# Designing a minibinder against a YgiT-type zinc finger protein

The target is a YgiT-type zinc finger protein from an Anaerolineales bacterium.

Target sequence: MKDERDICPTCGSEMTDKIIDYSDWNDGHLLVVRDVPVRECQAGGHRFFSARVARALERLFELDRQRKLEPIETMEVPVVKLELVA

Starting binder sequence: DALRYHIILVGLADRALFIARRVASPDEMERFREATDLVFEEPDAPLSGEEIARIMRDSARVLADIARRNRDPELARIARRLAEAERELRRLLQ

In silico complex, binder last:
């Protein structure tokens, strides 16, 4: 059953379900969470969590801060400095 | 990114609820639930950045009042965190 939540609250276009990787800095390192469901509007590409998904993510970030999260894999991420040329 | 702020809102709201259940009067609890109903009662609703900011502002105001009346310093800290996050989010939304 569709309701008003199928319409993007930002631009008014129809939304679809997508699965994304969500990443953010957490306690000095990068945490990547795979398989995150989002709703994405077709015209503007605006993305939204449900509160249920947002809550699950918050729990993972908190476990990571407590050093209680066991990662399923690691990624190599190049880290570089911006060097401005004089 | 507004997505980050949805995560922050839910985490602070959940922690605030845990504390408020122990200290808030029924009237205070009703005001908190009214400010946060889209977080707790409609968990599948997508929220725009504007809606997240409004909920942060409203819940921060209610929690600050509850914290003062009940002399609860942790609710006061949560209220301040929500107010700060709301300001950060509004800057992002410009």
């Amino acid at each position: 059953m569709k309701d008003e939540r199928d319409i993007c609250p930002t631009c008014g276009s129809e939304m679809t379900d997508k699965i994304i990787d969500y990443s953010d800095w957490n306690d000095g390192h990068l945490l990547v969470v795979r398989d995150v469901p989002v709703r994405e509007c077709q015209a503007g590409g605006h993305r939204f969590f449900s509160a249920r998904v947002a809550r699950a993510l918050e729990r993972l970030f908190e476990l990571d801060r407590q050093r209680k999260l066991e990662p399923i894999e690691t990624m190599e991420v190049p880290v570089v400095k911006l060097e401005l040329v004089a | 990114d507004a997505l980050r702020y949805h995560i922050i809102l839910v985490g602070l709201a959940d922690r605030a609820l845990f504390i408020a259940r122990r200290v808030a009067s029924p009237d205070e609890m009703e005001r908190f639930r009214e400010a946060t109903d889209l977080v707790f009662e409609e968990p599948d609703a997508p929220l725009s950045g504007e809606e997240i900011a409004r909920i942060m502002r409203d819940s921060a105001r209610v929690l600050a009042d509850i914290a003062r009346r009940n002399r609860d310093p942790e609710l006061a800290r949560i209220a301040r965190r929500l107010a700060e996050a709301e300001r950060e989010l509004r800057r992002l939304l410009q």

All structures and binding effects described here are computed, not measured.

1. Changing binder Val10 to Lys and Leu47 to Trp is predicted to diminish binding greatly. Val10, in the binder's first helix, rests against target Ala54 and Arg55, while Leu47, in a loop, only grazes target Phe48 and Phe49. The variant cannot be placed reliably on the target. Lysine may be repelled by Arg55, or tryptophan may be too bulky, but the two effects cannot be separated.

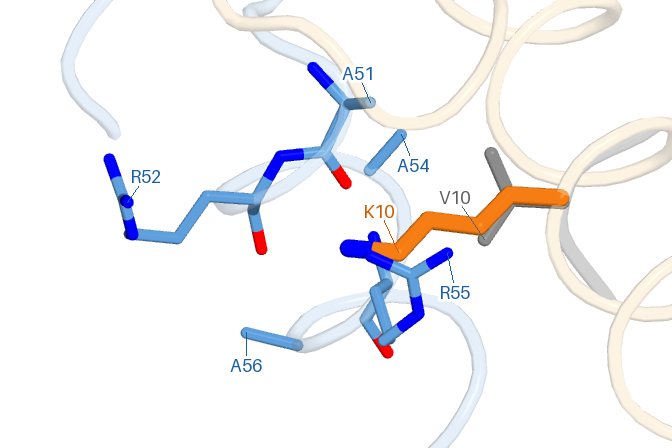
Val10 to Lys, overlaid on the earlier pose near target Ala54 and Arg55, with the old side chain gray, the new one orange and target residues blue. Dashes in these pictures mark polar contacts in a single prediction; the description keeps to bonds found in a majority of the models.

2. With binder Asp14 to Asn and Phe40 to Tyr, predicted binding is sharply reduced. Asp14, on the first helix, forms a salt bridge with target Arg55, which Phe40 on the second helix just brushes. The model finds no dependable binding arrangement. Asparagine keeps the shape of aspartate without its charge, so a lost bridge is a plausible cause, though Tyr40 may contribute.

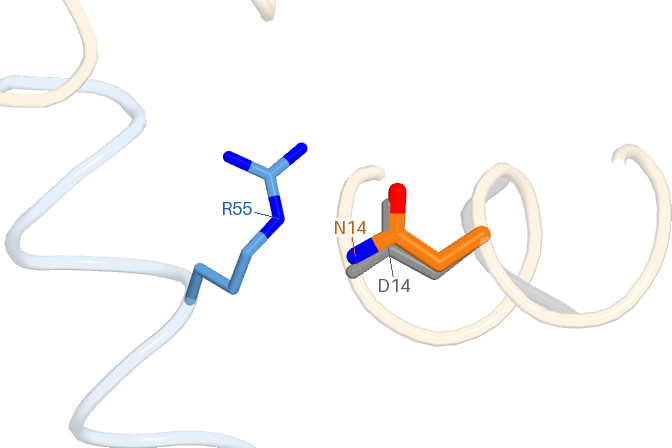
Asp14 to Asn, overlaid on the earlier pose beside target Arg55.

3. The variant with binder Asp14 to Val and Leu47 to Lys is expected to be a much weaker binder. Its position on the target is uncertain. Valine cannot form a salt bridge with target Arg55, and lysine puts a charge where leucine lay lightly against target Phe48 and Phe49. Either could be costly.

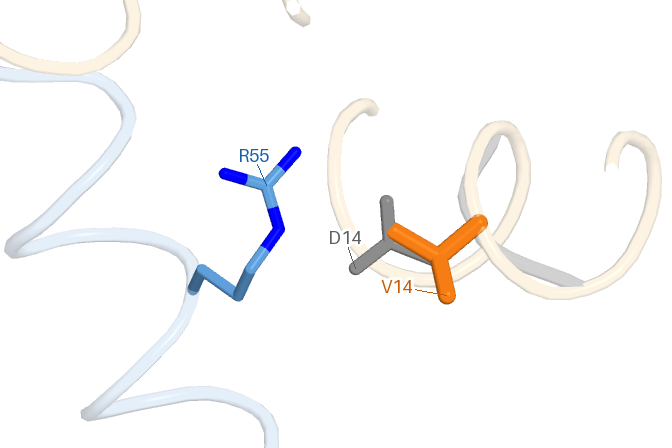
Asp14 to Val, overlaid on the earlier pose next to target Arg55.

4. Binder Leu3 to Trp is computed to be unfavorable. Near the start of the first helix, leucine sits against target Tyr22, Arg47, Phe48 and Phe49. Tryptophan loses Phe48, reaches Ile20 and forms a hydrogen bond to the backbone of Arg47. These gains do not pay off, perhaps because a large, rigid ring fits this aromatic patch less well than leucine.

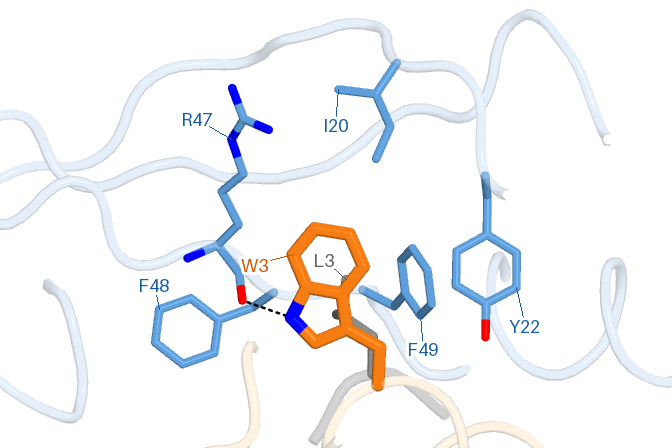
Leu3 to Trp among target Ile20, Tyr22, Arg47, Phe48 and Phe49.

5. Binder Asp14 to Gln together with Ala45 to Glu is predicted to diminish binding severely. No trustworthy complex emerges. Glutamine removes the charge that pairs with target Arg55. Glutamate adds a charge in the binder's loop, where alanine made only glancing contact with target Arg5, Phe49, Ser50 and Ala51, and it evidently does not rescue the variant.

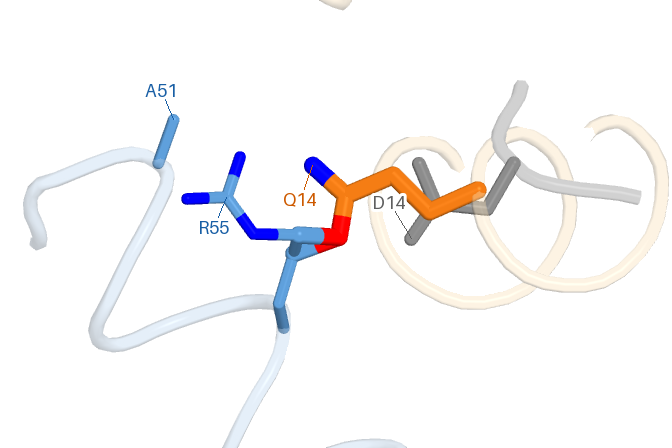
Asp14 to Gln near target Ala51 and Arg55.

6. For binder Leu3 to Lys with Asp14 to Glu, predicted binding is greatly reduced. The way the chains would meet is unresolved. Glutamate retains a negative charge for target Arg55, whereas lysine brings a positive one into the aromatic patch beside target Arg47. Chemistry makes Lys3 the likelier problem, although this pair alone cannot establish that.

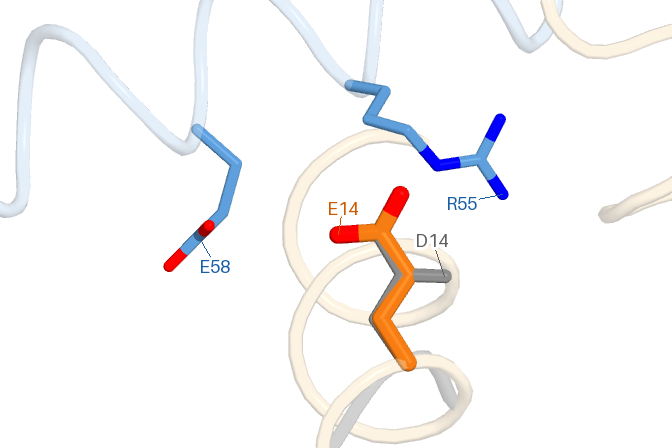
Asp14 to Glu, overlaid on the earlier pose near target Arg55 and Glu58.

7. Combining binder Ile7 to Ala with Val39 to Arg is computed to be highly unfavorable. Ile7, on the first helix, nestles among target Tyr22, Phe49, Ala54, Leu57 and Glu58. Val39, on the second, skims target Ala51 and Arg55. The variant has no reliable placement. Alanine could leave a hydrophobic site underfilled, and arginine could repel Arg55.

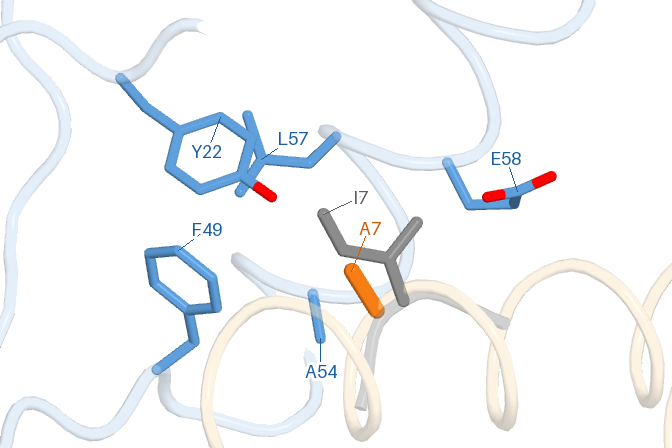
Ile7 to Ala amid target Tyr22, Phe49, Ala54, Leu57 and Glu58.

8. With binder Val10 to Thr and Asp14 to Glu, the design is expected to be a weaker binder. Threonine keeps valine's contacts with target Ala54 and Arg55, and binder His6 gains one with Ala51. Glutamate holds the Arg55 salt bridge and adds another to target Arg59, but comes close to the like-charged Glu58. That repulsion, or threonine's hydroxyl in place of a methyl group, may outweigh the extra bridge.

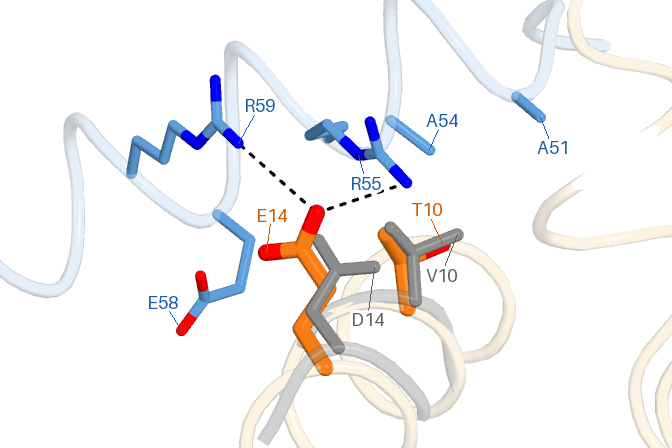
Val10 to Thr and Asp14 to Glu beside target Ala54, Arg55, Glu58 and Arg59.

9. Binder Ile7 to Tyr is predicted to diminish binding drastically. The model no longer settles on a convincing complex, and here a single edit is responsible. The site that isoleucine occupies between target Tyr22, Phe49, Ala54 and Leu57 probably cannot accommodate a long, flat ring with a polar tip.

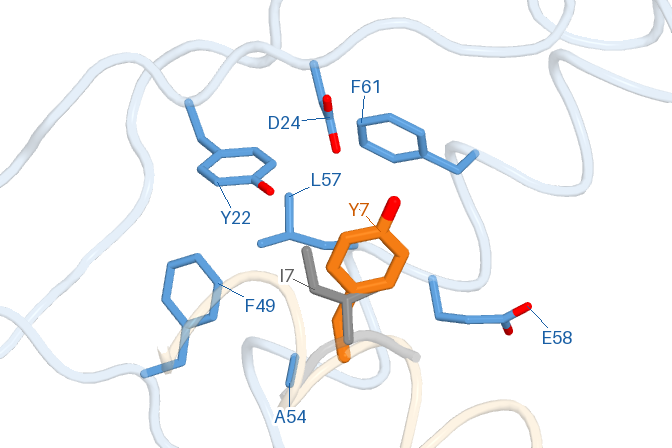
Ile7 to Tyr, overlaid on the earlier pose among target Tyr22, Phe49, Ala54, Leu57 and Glu58.

10. After binder Gly11 to Leu, predicted binding is reduced. Glycine, in the first helix, scarcely reaches target Glu58, while leucine presses against it. A hydrophobic side chain is a poor partner for a carboxylate, and it may also crowd the space between the two helices.

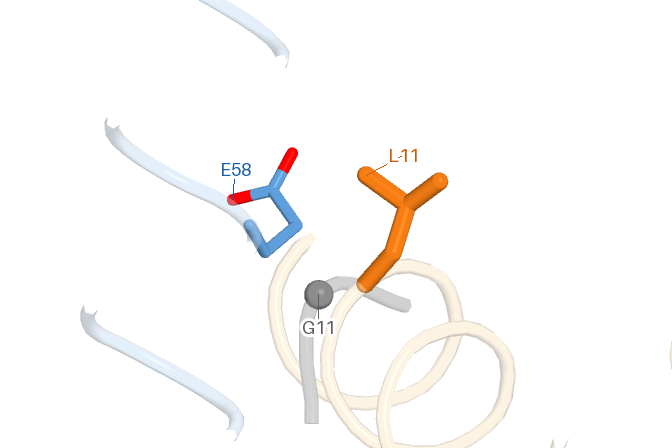
Gly11 to Leu beside target Glu58.

11. Binder Pro46 to Tyr is predicted to boost binding. In the binder's loop, proline contacts target Arg5, Met15 and Phe48. Tyrosine keeps Phe48 and trades the others for Arg39, Phe49 and Ser50. Binder Ala45 gains a backbone hydrogen bond with target Ala51, while binder Ile7 loses contact with Ala54. The ring probably suits these aromatic and arginine neighbors, and removing proline may let the loop settle closer. This variant becomes the best design so far, and Tyr46 is carried forward.

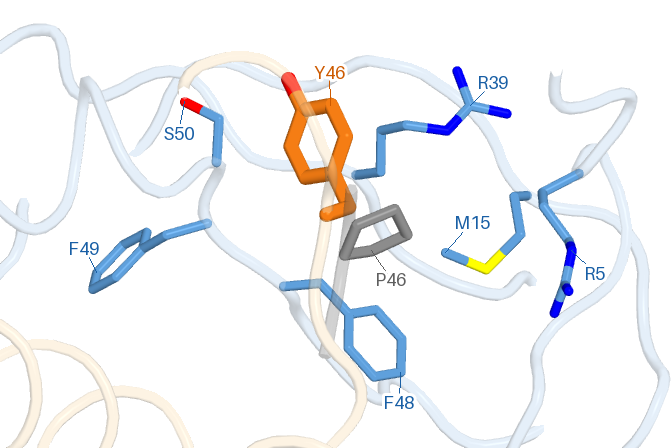
Pro46 to Tyr with target Arg5, Met15, Arg39, Phe48, Phe49 and Ser50.

12. With binder Pro43 to Glu, predicted binding is essentially unchanged. Both residues touch target Arg52 and make backbone hydrogen bonds from the loop to target Ala51 and Arg52. Glutamate adds a salt bridge to Arg52, perhaps of little value because binder Asp44 already pairs with that arginine. Pro43 stays.

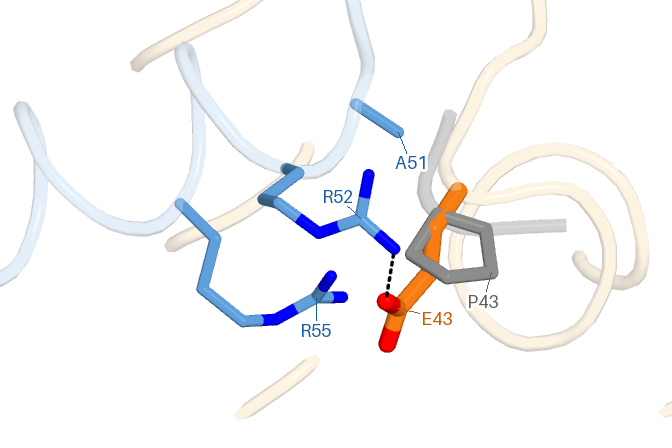
Pro43 to Glu near target Ala51, Arg52 and Arg55.

13. Binder Gly11 to Ala is computed to be unfavorable. The new methyl group meets target Glu58. Elsewhere, binder His6 gains contact with target Ser50 and Ala51, and binder Ile7 regains Ala54. These additions do not explain the decline, but alongside the leucine result it suggests that even a small side chain is unwelcome at position 11.

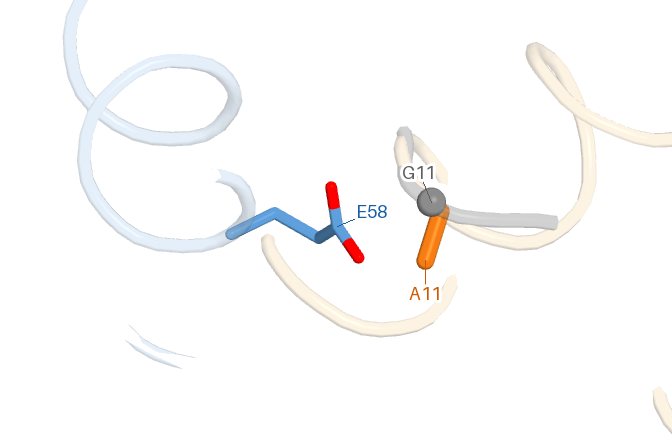
Gly11 to Ala next to target Glu58.

14. The pair of binder edits Leu3 to Phe and Asp14 to Phe is expected to give a far weaker binder. The variant's docking is too uncertain to interpret. Phe14 gives up the salt bridge with target Arg55, even as it removes a negative charge near target Glu58. Phe3 may fit poorly against target Tyr22 and Phe49, as tryptophan seemed to, but neither edit is isolated.

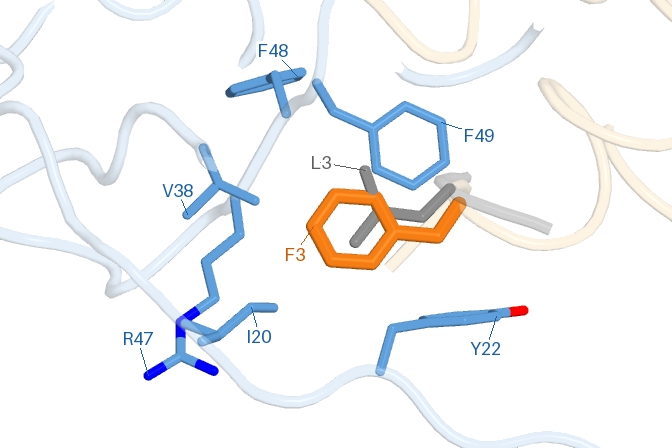
Leu3 to Phe near target Tyr22, Arg47, Phe48 and Phe49.

15. Binder Gly11 to Ser with Ala45 to Leu is predicted to diminish binding. Serine forms a hydrogen bond with target Glu58, and binder His6, Ile7 and Val10 gain contacts with target Ser50, Ala54 and Ala51, respectively. Leu45, however, lacks alanine's backbone hydrogen bond to Ala51 and only brushes Ser50 and Ala51. The cost could come from that lost bond, from crowding at position 11, or from both.

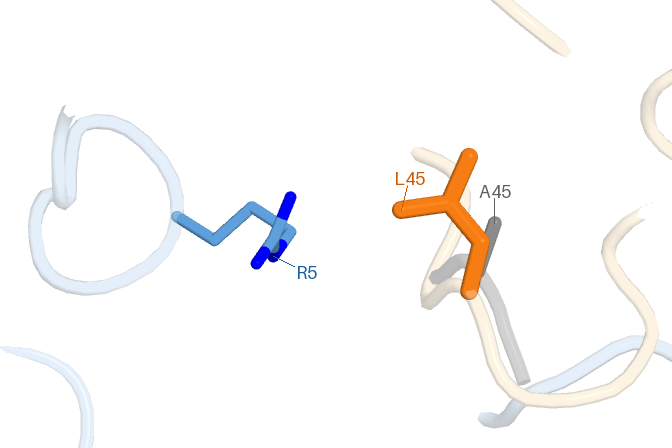
Ala45 to Leu near target Arg5.

16. When binder Arg4 to Val accompanies Gly11 to Ala, predicted binding is strongly reduced. Arginine, on the first helix, forms a salt bridge with target Asp24, whereas valine hardly reaches Asp24 or Tyr22. Ala11 again meets target Glu58. Binder Ala45 loses its backbone bond to target Ala51, although His6, Ile7 and Asp14 pick up contacts. Since Ala11 alone gives a milder decline, the extra loss points to Val4, probably through the missing bridge.

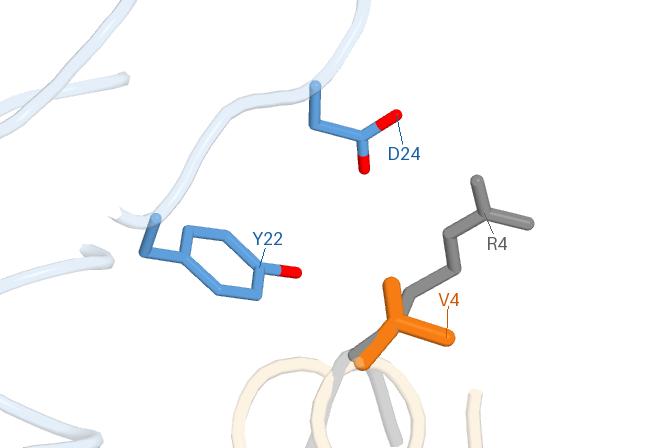
Arg4 to Val beside target Tyr22 and Asp24.

17. With binder His6 to Leu and Val39 to Ile, predicted binding is improved. Leu6, on the first helix, keeps histidine's contacts with target Phe49 and Ala54 and adds Ser50. Ile39 retains the hydrogen bond from its backbone to target Arg55 and now leans on Ala51. The binder's N-terminal end also adjusts: Asp1 forms a salt bridge with target Arg47, Ala2 meets Phe49, Leu3 exchanges Arg47 and Phe48 for Leu57, and Ile7 loses Phe49. Better hydrophobic coverage is a reasonable explanation, though neither edit can be credited alone. Both are kept.

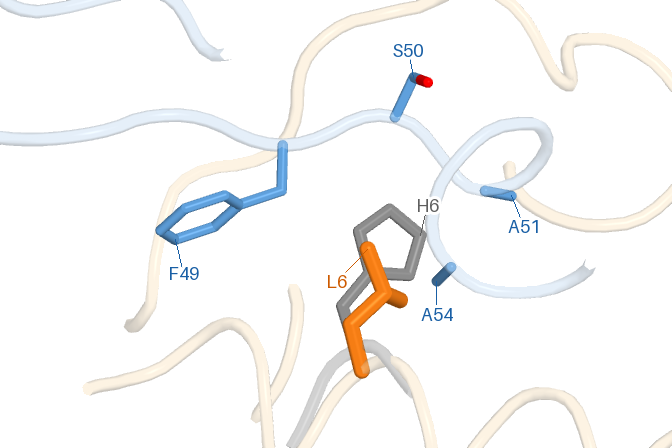
His6 to Leu with target Phe49, Ser50, Ala51 and Ala54.

The best design overall is variant 17, which carries His6 to Leu, Val39 to Ile and Pro46 to Tyr. It is expected to be a much stronger binder than the starting design, and its interface is modelled with confidence.

Final binder sequence: DALRYLIILVGLADRALFIARRVASPDEMERFREATDLIFEEPDAYLSGEEIARIMRDSARVLADIARRNRDPELARIARRLAEAERELRRLLQ

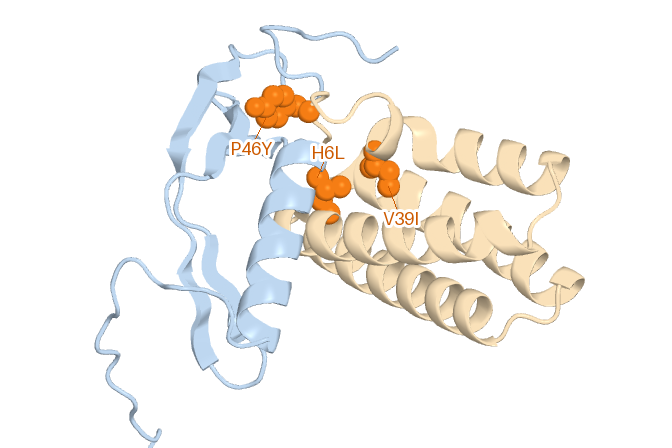
The final complex, with the target pale blue, the binder pale orange and side chains that differ from the start shown as orange spheres.

Against this target, the predictions favor medium-sized aliphatic side chains along the binder's first helix. Leu3, Leu6, Ile7 and Val10 cover the surface formed by target Tyr22, Phe49, Ala51, Ala54 and Leu57, with Ile39 joining them at Ala51. An aromatic ring is favored at binder position 46, where tyrosine lies against target Val38, Arg39, Phe48, Phe49 and Ser50. The same loop makes backbone hydrogen bonds from binder Pro43 to target Ala51 and Arg52, and from binder Leu47 to target Phe49.

Complementary charges surround these contacts: binder Arg4 pairs with target Asp24, Asp14 with Arg55, Asp44 with Arg52, and Asp1 with Arg47. The case for keeping Arg4 is the most direct. Every variant that replaces Asp14 is predicted to bind more weakly, but each also carries a second edit.

The predictions argue against large aromatic rings at binder positions 3 and 7, and against replacing Gly11 opposite target Glu58. More tentatively, they discourage positive charges at positions 3, 10 and 39, which lie near target arginines. An added hydrogen bond or salt bridge is not enough by itself, as the computed gains come with side chains that appear to match the shape and hydrophobic character of their sites.